# Fitting a minibinder to a STAS/SEC14 domain protein

The binder covers a largely helical surface of a STAS/SEC14 domain-containing protein from Hymenobacter. Leucine, valine and methionine side chains lie there among polar and charged ones, with a strand and loop at one edge.

Target sequence: MLLNVNTDPKDNSTCTLLYNEDEQWLTTVWKGYVDPLEAREGAEAYLLYAVQQPCALLLNDNSGLRGPWFDSLDWLNDVWAPQARRMGLRYVAHIIQADRHDDTISSHPLQQLPFELQIFREVEEAKQWLRQCRRQTT

Starting minibinder, 70 residues: SLYFGKIAQLASEAGITPDKLEEFGLSLKELMEIVEEQQNYRSMSPRDRKKYDEKAKSFYERLKEAVENQ

Modelled complex:
């Protein structure tokens, strides 16, 4: 179920938020040249949709991302992560950018998160891990 | 928008649910309209951005007052 699509009209970069009803997890998909303001707005939209659809599981897909995304991880780590945890987030599967040298999460792994985060190159491996995590939350 | 981020932060910090919004006399529909309209913020005219910012500010201030009074 499509929940939200933020699109930058300058370059058609997107942040897409989906709820996967069959798997019972949220999915964030980043495509194109996403700048830091656009990344923050996508993360903020996640928090507001969590009011309506709280979920322990997130699939974050950076495979189509080309831009800087967040310009540092400080806000994501210090502000967003505790807030996402309060809204019920427990497990994040992160799929890296196709050019792994540009992937912010794999280059600077977040430490002391209030939820578990695992890094994957392949979407099917990420989904298999999330299915295992889902069994732990039931 | 400044108030979009403030709403997101306040709602998550206060653990806002649909039931809490209703108890506060606030509308989940109004909240989700603010979120949906944010999708178009970057393509809005300055006049439409100002109108959106005023709507978001009004919702934020009502939510903040309700949270502070509980």
């Amino acid at each position: 179920m499509l929940l939200n699509v933020n699109t930058d009209p300058k370059d058609n970069s997107t942040c897409t938020l989906l709820y996967n009803e069959d798997e019972q997890w949220l999915t964030t998909v980043w495509k194109g040249y996403v700048d830091p303001l656009e990344a923050r707005e996508g993360a903020e939209a996640y928090l507001l949709y969590a009011v309506q659809q709280p979920c322990a599981l997130l699939l974050n897909d950076n495979s189509g991302l080309r831009g800087p995304w967040f310009d540092s991880l400080d806000w994501l780590n210090d502000v967003w992560a505790p807030q996402a945890r309060r809204m019920g987030l427990r497990y994040v599967a992160h799929i890296i950018q196709a050019d792994r040298h540009d992937d912010t999460i794999s280059s600077h792994p977040l430490q002391q998160l209030p939820f578990e985060l695992q890094i994957f190159r392949e979407v099917e491996e990420a989904k298999q891990w999330l299915r295992q995590c889902r069994r732990q939350t039931t | 928008s400044l108030y979009f981020g403030k709403i997101a932060q306040l709602a998550s910090e206060a653990g806002i649910t649909p039931d809490k919004l209703e108890e506060f006399g606030l509308s989940l529909k109004e909240l989700m309209e603010i979120v949906e309209e944010q999708q178009n913020y970057r393509s809005m005219s300055p006049r439409d951005r100002k109108k959106y910012d005023e709507k978001a500010k009004s919702f934020y201030e009502r939510l903040k007052e309700a949270v502070e009074n509980q």

All structures and changes in binding described here are computed, not measured. Each step makes one or more swaps in the parent sequence, the best binder so far, and is compared with it.

## The polar edges

What does Q9S do in the binder's first helix?

Predicted affinity rises, and S9 joins the parent sequence. The glutamine only grazes target Q83, whereas serine hydrogen-bonds to it. The shorter side chain probably puts its polar group at a more suitable distance.

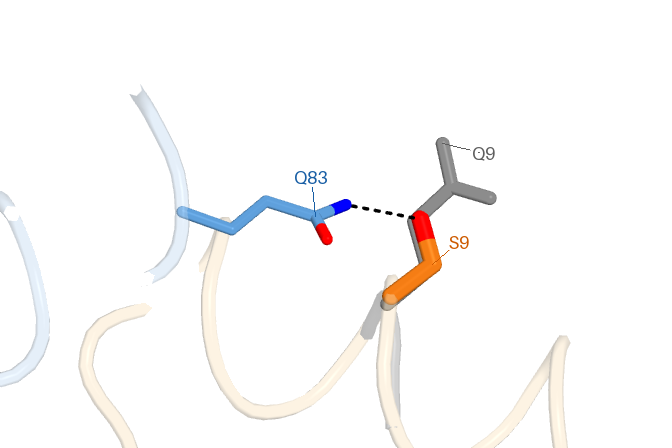
Q9S beside target Q83, with the old side chain gray, the new one orange and the target's residues blue. Each close-up shows one of several predicted models, with close polar atoms joined by dashes; the discussion ignores those that don't recur across predictions.

How does R42F fare in the third helix?

Predicted affinity falls sharply, and the swap is dropped. Arginine packs against target D8, P9, L37 and E38 and forms salt bridges with target D8, D35 and E41. With phenylalanine, no reliable complex emerges, plausibly because an uncharged ring cannot pair with this acidic patch.

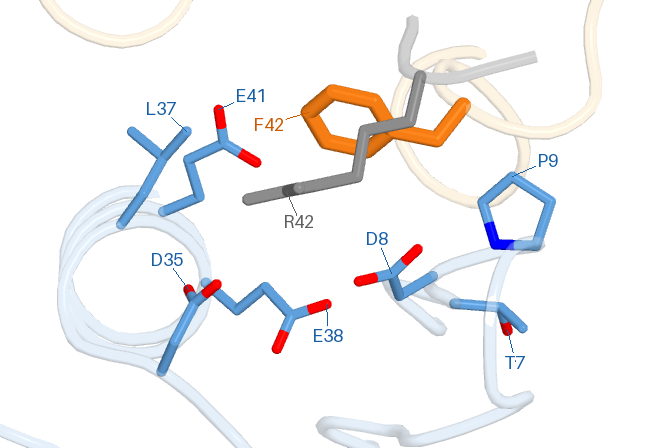
R42F with target T7, D8, P9, D35, L37, E38 and E41.

## Around the target's central helix

What follows from G5N in the first helix?

It is predicted to impair binding severely and is discarded. Glycine lies just within reach of target E44, and the asparagine variant cannot be placed with confidence. There may be little room for a side chain here.

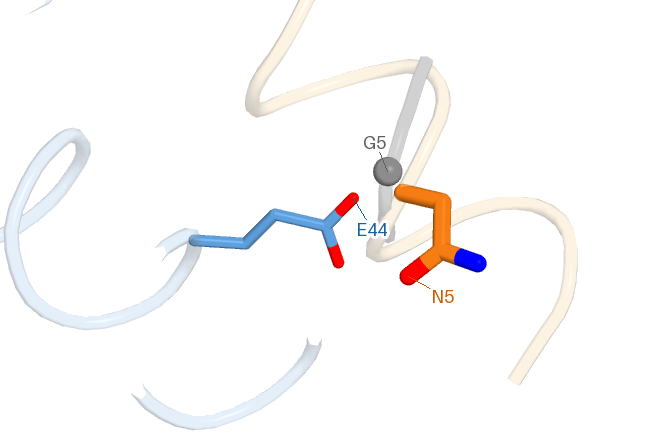
G5N beside target E44.

And T17Q, in the loop after that helix?

Predicted affinity falls steeply, so T17 stays. Threonine only brushes target V51, and the variant's position is uncertain. So faint a contact does not explain the loss.

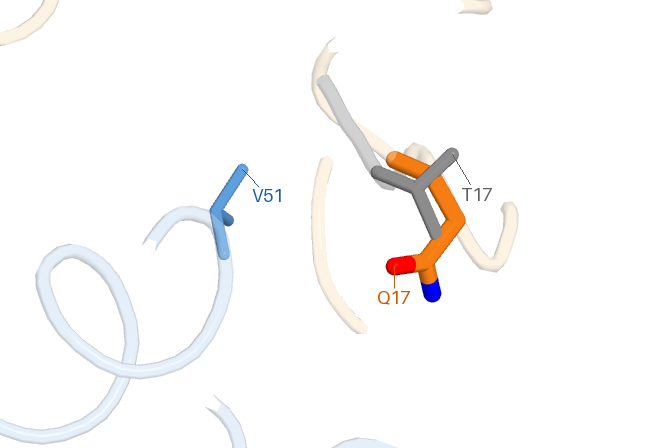
T17Q beside target V51.

What is the effect of A11V in the first helix?

The swap is predicted to improve binding and is kept. Alanine scarcely reaches target L48, V51 and M87, while valine packs against L48 and M87. Its extra methyl groups seem to fill a hydrophobic gap, outweighing the loss of binder I7's packing on target L48 and binder Q39's hydrogen bond to target N4.

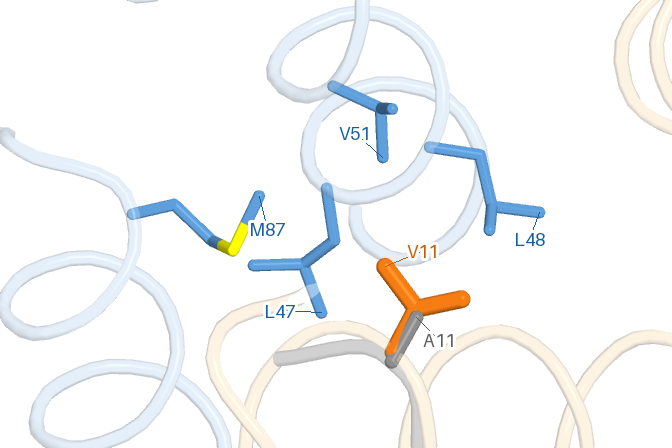
A11V with target L47, L48, V51 and M87.

## The binder's first and third helices

What happens when S9Q, V11A and E36P come together?

Predicted affinity falls a long way, and the parent sequence stands. Two swaps remove the side chains that bond to target Q83 and pack on target L48 and M87. The third replaces a glutamate near target Y49, and no dependable complex results. This variant is the starting binder plus E36P, so a proline disturbing the third helix is a likely contributor.

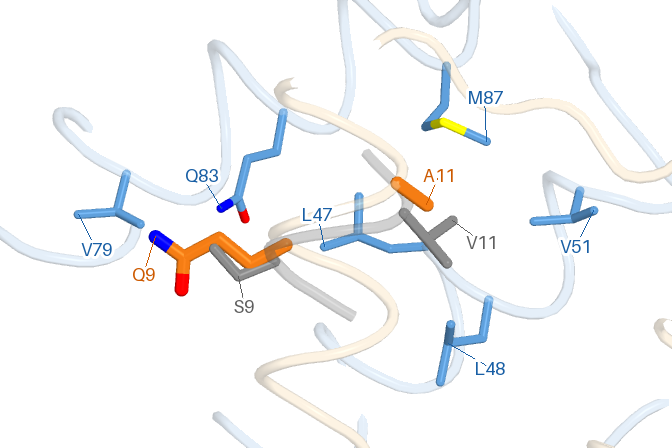
V11A and S9Q, laid onto the earlier design's pose, with target L47, L48, V51, V79, Q83 and M87.

How do S1N, M32G and V35T fare as a group?

They are predicted to impair binding greatly, and none is kept. Binder S1 hardly meets target E41, but in the third helix M32 packs against target Y49 and Q52, and V35 against target L48 and Y49. The variant has no clear docking position. Lost hydrophobic packing could be responsible, though no swap is tested alone.

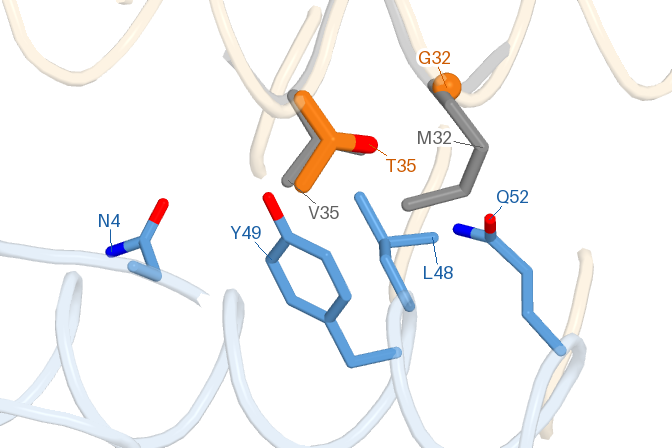
V35T and M32G with target N4, L48, Y49 and Q52.

What does F4W do near the start of the first helix?

Predicted affinity falls heavily, so F4 remains. Phenylalanine rests against target E44, A45 and L48, while the tryptophan variant finds no convincing placement. The larger ring system may not fit the same space.

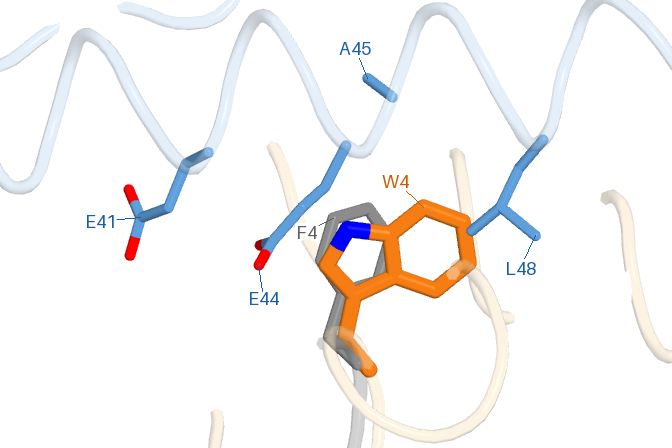
F4W, laid onto the earlier design's pose, with target E41, E44, A45 and L48.

What comes of E13Q, late in the first helix?

It is predicted to impair binding and is set aside. Glutamate hydrogen-bonds to target Q83, but glutamine only skims target Q83 and R86. Binder Q39 regains its bond to target N4, evidently without compensating. Since the side chains are similar in size, the negative charge probably matters.

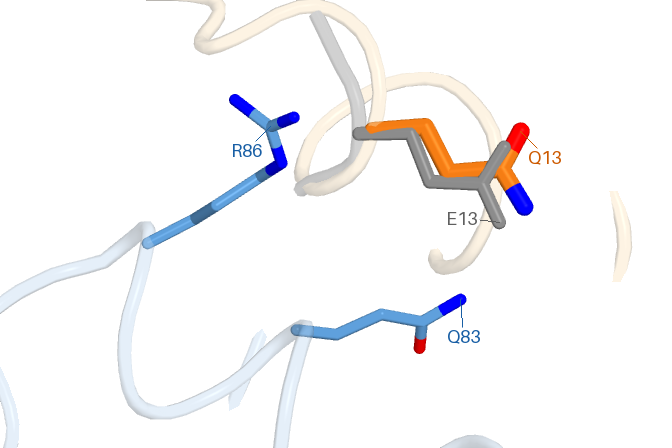
E13Q with target Q83 and R86.

What about A8W, Q39Y and R42H at once?

Predicted affinity falls drastically, and all three are dropped. Binder A8 sits against target E44, L47 and L48. Binder Q39 packs on target N4 and V5 and hydrogen-bonds to the V5 backbone, while R42 forms salt bridges with target D8 and E41. No trustworthy complex is obtained. Crowding and lost polar contacts are both plausible causes, and cannot be separated.

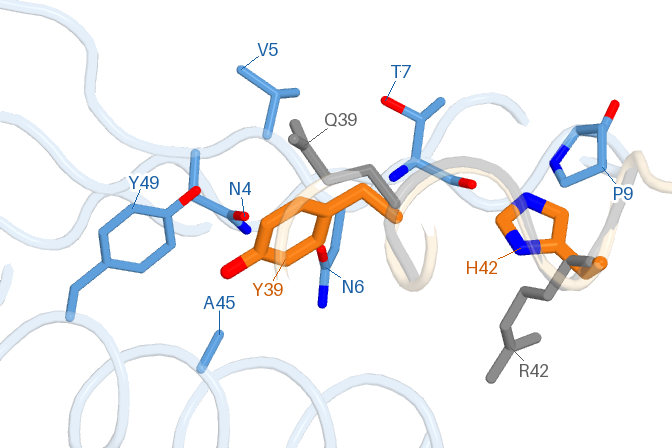
Q39Y and R42H, laid onto the earlier design's pose, with target N4, V5, N6, T7, P9, A45 and Y49.

## Between the target's V51 and R86

How does the combination of E13D, I16V and L31D fare?

It is predicted to impair binding badly and is not carried forward. In the parent sequence, E13 bonds to target Q83, the loop residue I16 grazes target V51 and M87, and L31 in the third helix packs on target V51. The variant's placement is unresolved. A charge against that valine could be costly, but this step cannot assign blame.

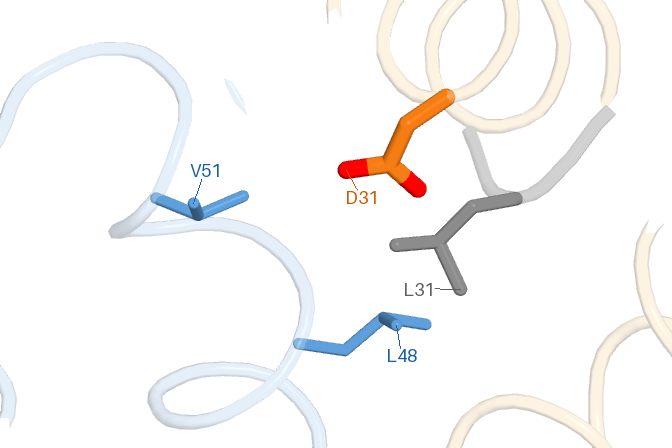
L31D with target L48 and V51.

What does E13S do by itself?

Predicted affinity falls sharply, and E13 stays. The hydrogen bond to target Q83 disappears, leaving serine in marginal contact with target R86. As with glutamine, the charge is gone, and serine also has less reach.

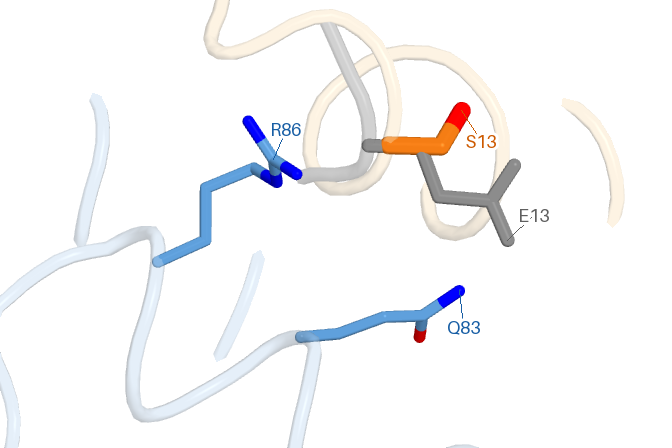
E13S with target Q83 and R86.

## The hydrophobic face and its borders

What results from F4Y, V11A and I16F together?

The trio is predicted to impair binding severely and is rejected. It adds a hydroxyl to the ring lying on target E44, A45 and L48, trims the valine touching target L48 and M87, and enlarges the loop residue near target V51. No complex is modelled with confidence. The earlier gain from A11V suggests that reversing it contributes, but the other swaps may too.

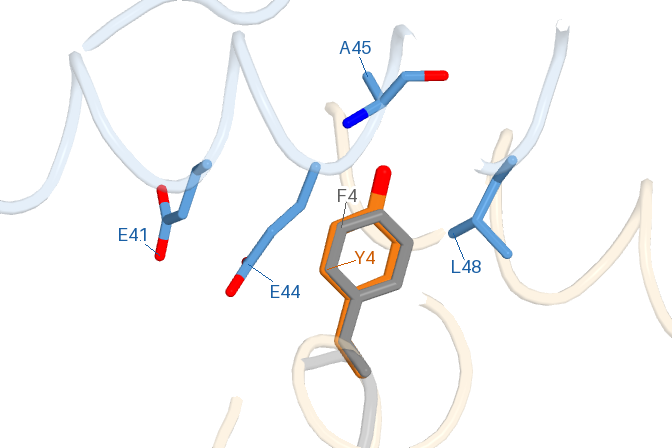
F4Y with target E41, E44, A45 and L48.

And S9E, V11I and E36L?

Predicted affinity falls far below that of the parent sequence, which is retained. The swaps alter the serine bonded to target Q83, the valine against target L48 and M87, and the glutamate near target Y49. The variant lacks a credible docked structure. Longer side chains at binder positions 9 and 11 may fit poorly, though neither is isolated.

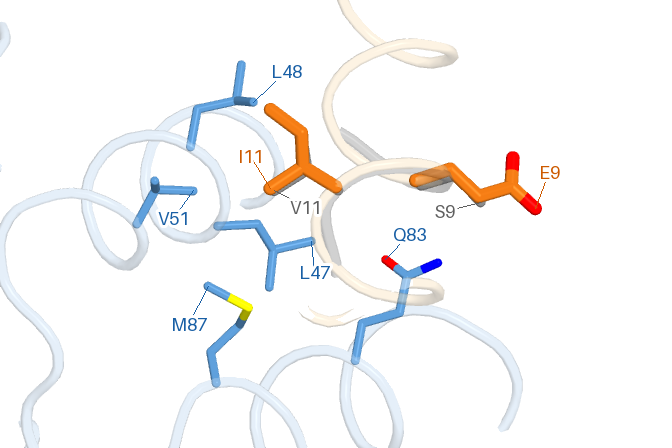
V11I and S9E with target L47, L48, V51, Q83 and M87.

What does P18Y do at the start of the second helix?

Predicted affinity falls, so P18 stays. Proline packs against target V51, which tyrosine hardly reaches despite its size. Elsewhere, binder I7 regains target L48, Q39 bonds to target N4, and R42 forms a salt bridge with target E38. These gains apparently do not replace proline's close fit or rigidity.

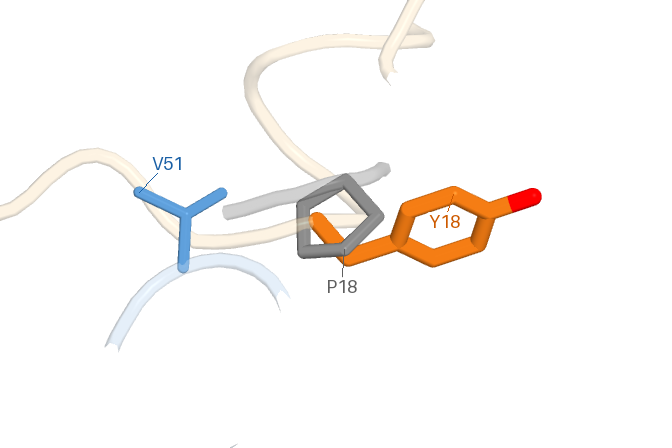
P18Y beside target V51.

How do S12G, E13D and E36K fare together?

They are predicted to improve binding, and all three are kept. Serine's packing on target L47, Q83 and M87 gives way to a hydrogen bond from the glycine backbone to target R86. Aspartate keeps the bond to Q83 and adds a salt bridge with R86, while lysine, like the glutamate before it, only brushes target Y49.

Binder I7 also regains target L48, although R42 loses its salt bridge with target D8 and its packing on target E38. The smaller residues may let R86 approach the first helix, but no single swap can take credit. E13D also appeared in a variant that fared poorly, so its companions seem to matter.

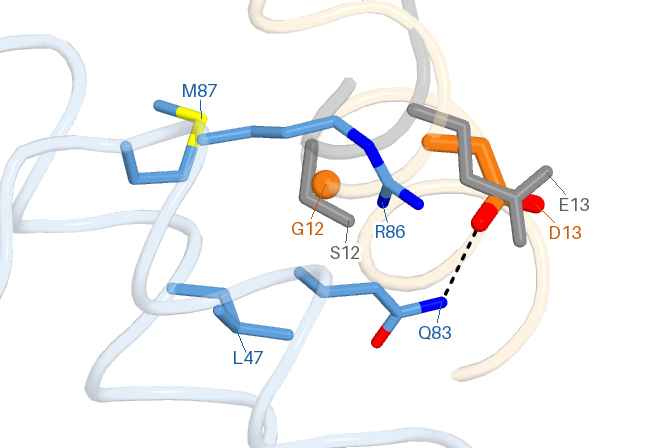
S12G and E13D with target L47, Q83, R86 and M87.

## What this target wants

The best design carries Q9S, A11V, S12G, E13D and E36K. Its interface is modelled confidently, and its predicted affinity is far above the starting binder's.

Final sequence: SLYFGKIASLVGDAGITPDKLEEFGLSLKELMEIVKEQQNYRSMSPRDRKKYDEKAKSFYERLKEAVENQ

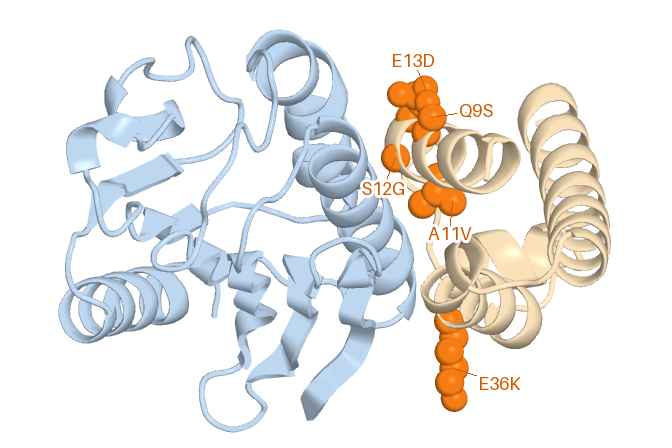
The whole final complex, target pale blue and binder pale orange, with side chains that differ from the start as orange spheres.

The predictions favor closely fitted hydrophobic side chains over the target's central helix. Binder F4, I7, A8, V11 and V35 surround target L48, with V11 also reaching M87. Binder P18 and L31 cover target V51, M32 lies on target Y49 and Q52, and L28 also meets Q52.

At one edge, they favor serine at binder position 9 for target Q83, and an acidic residue at 13, with D13 alongside G12 engaging target R86. At the other, binder Q39 bonds to the backbone of target V5, and positively charged R42 pairs with target E41.

They disfavor removing the charge at binder positions 13 or 42, and the larger replacements tried at 4, 5, 17 and 18. Proline in the third helix, and glycine or polar residues on its packing face, also look risky, though that evidence comes only from combined swaps.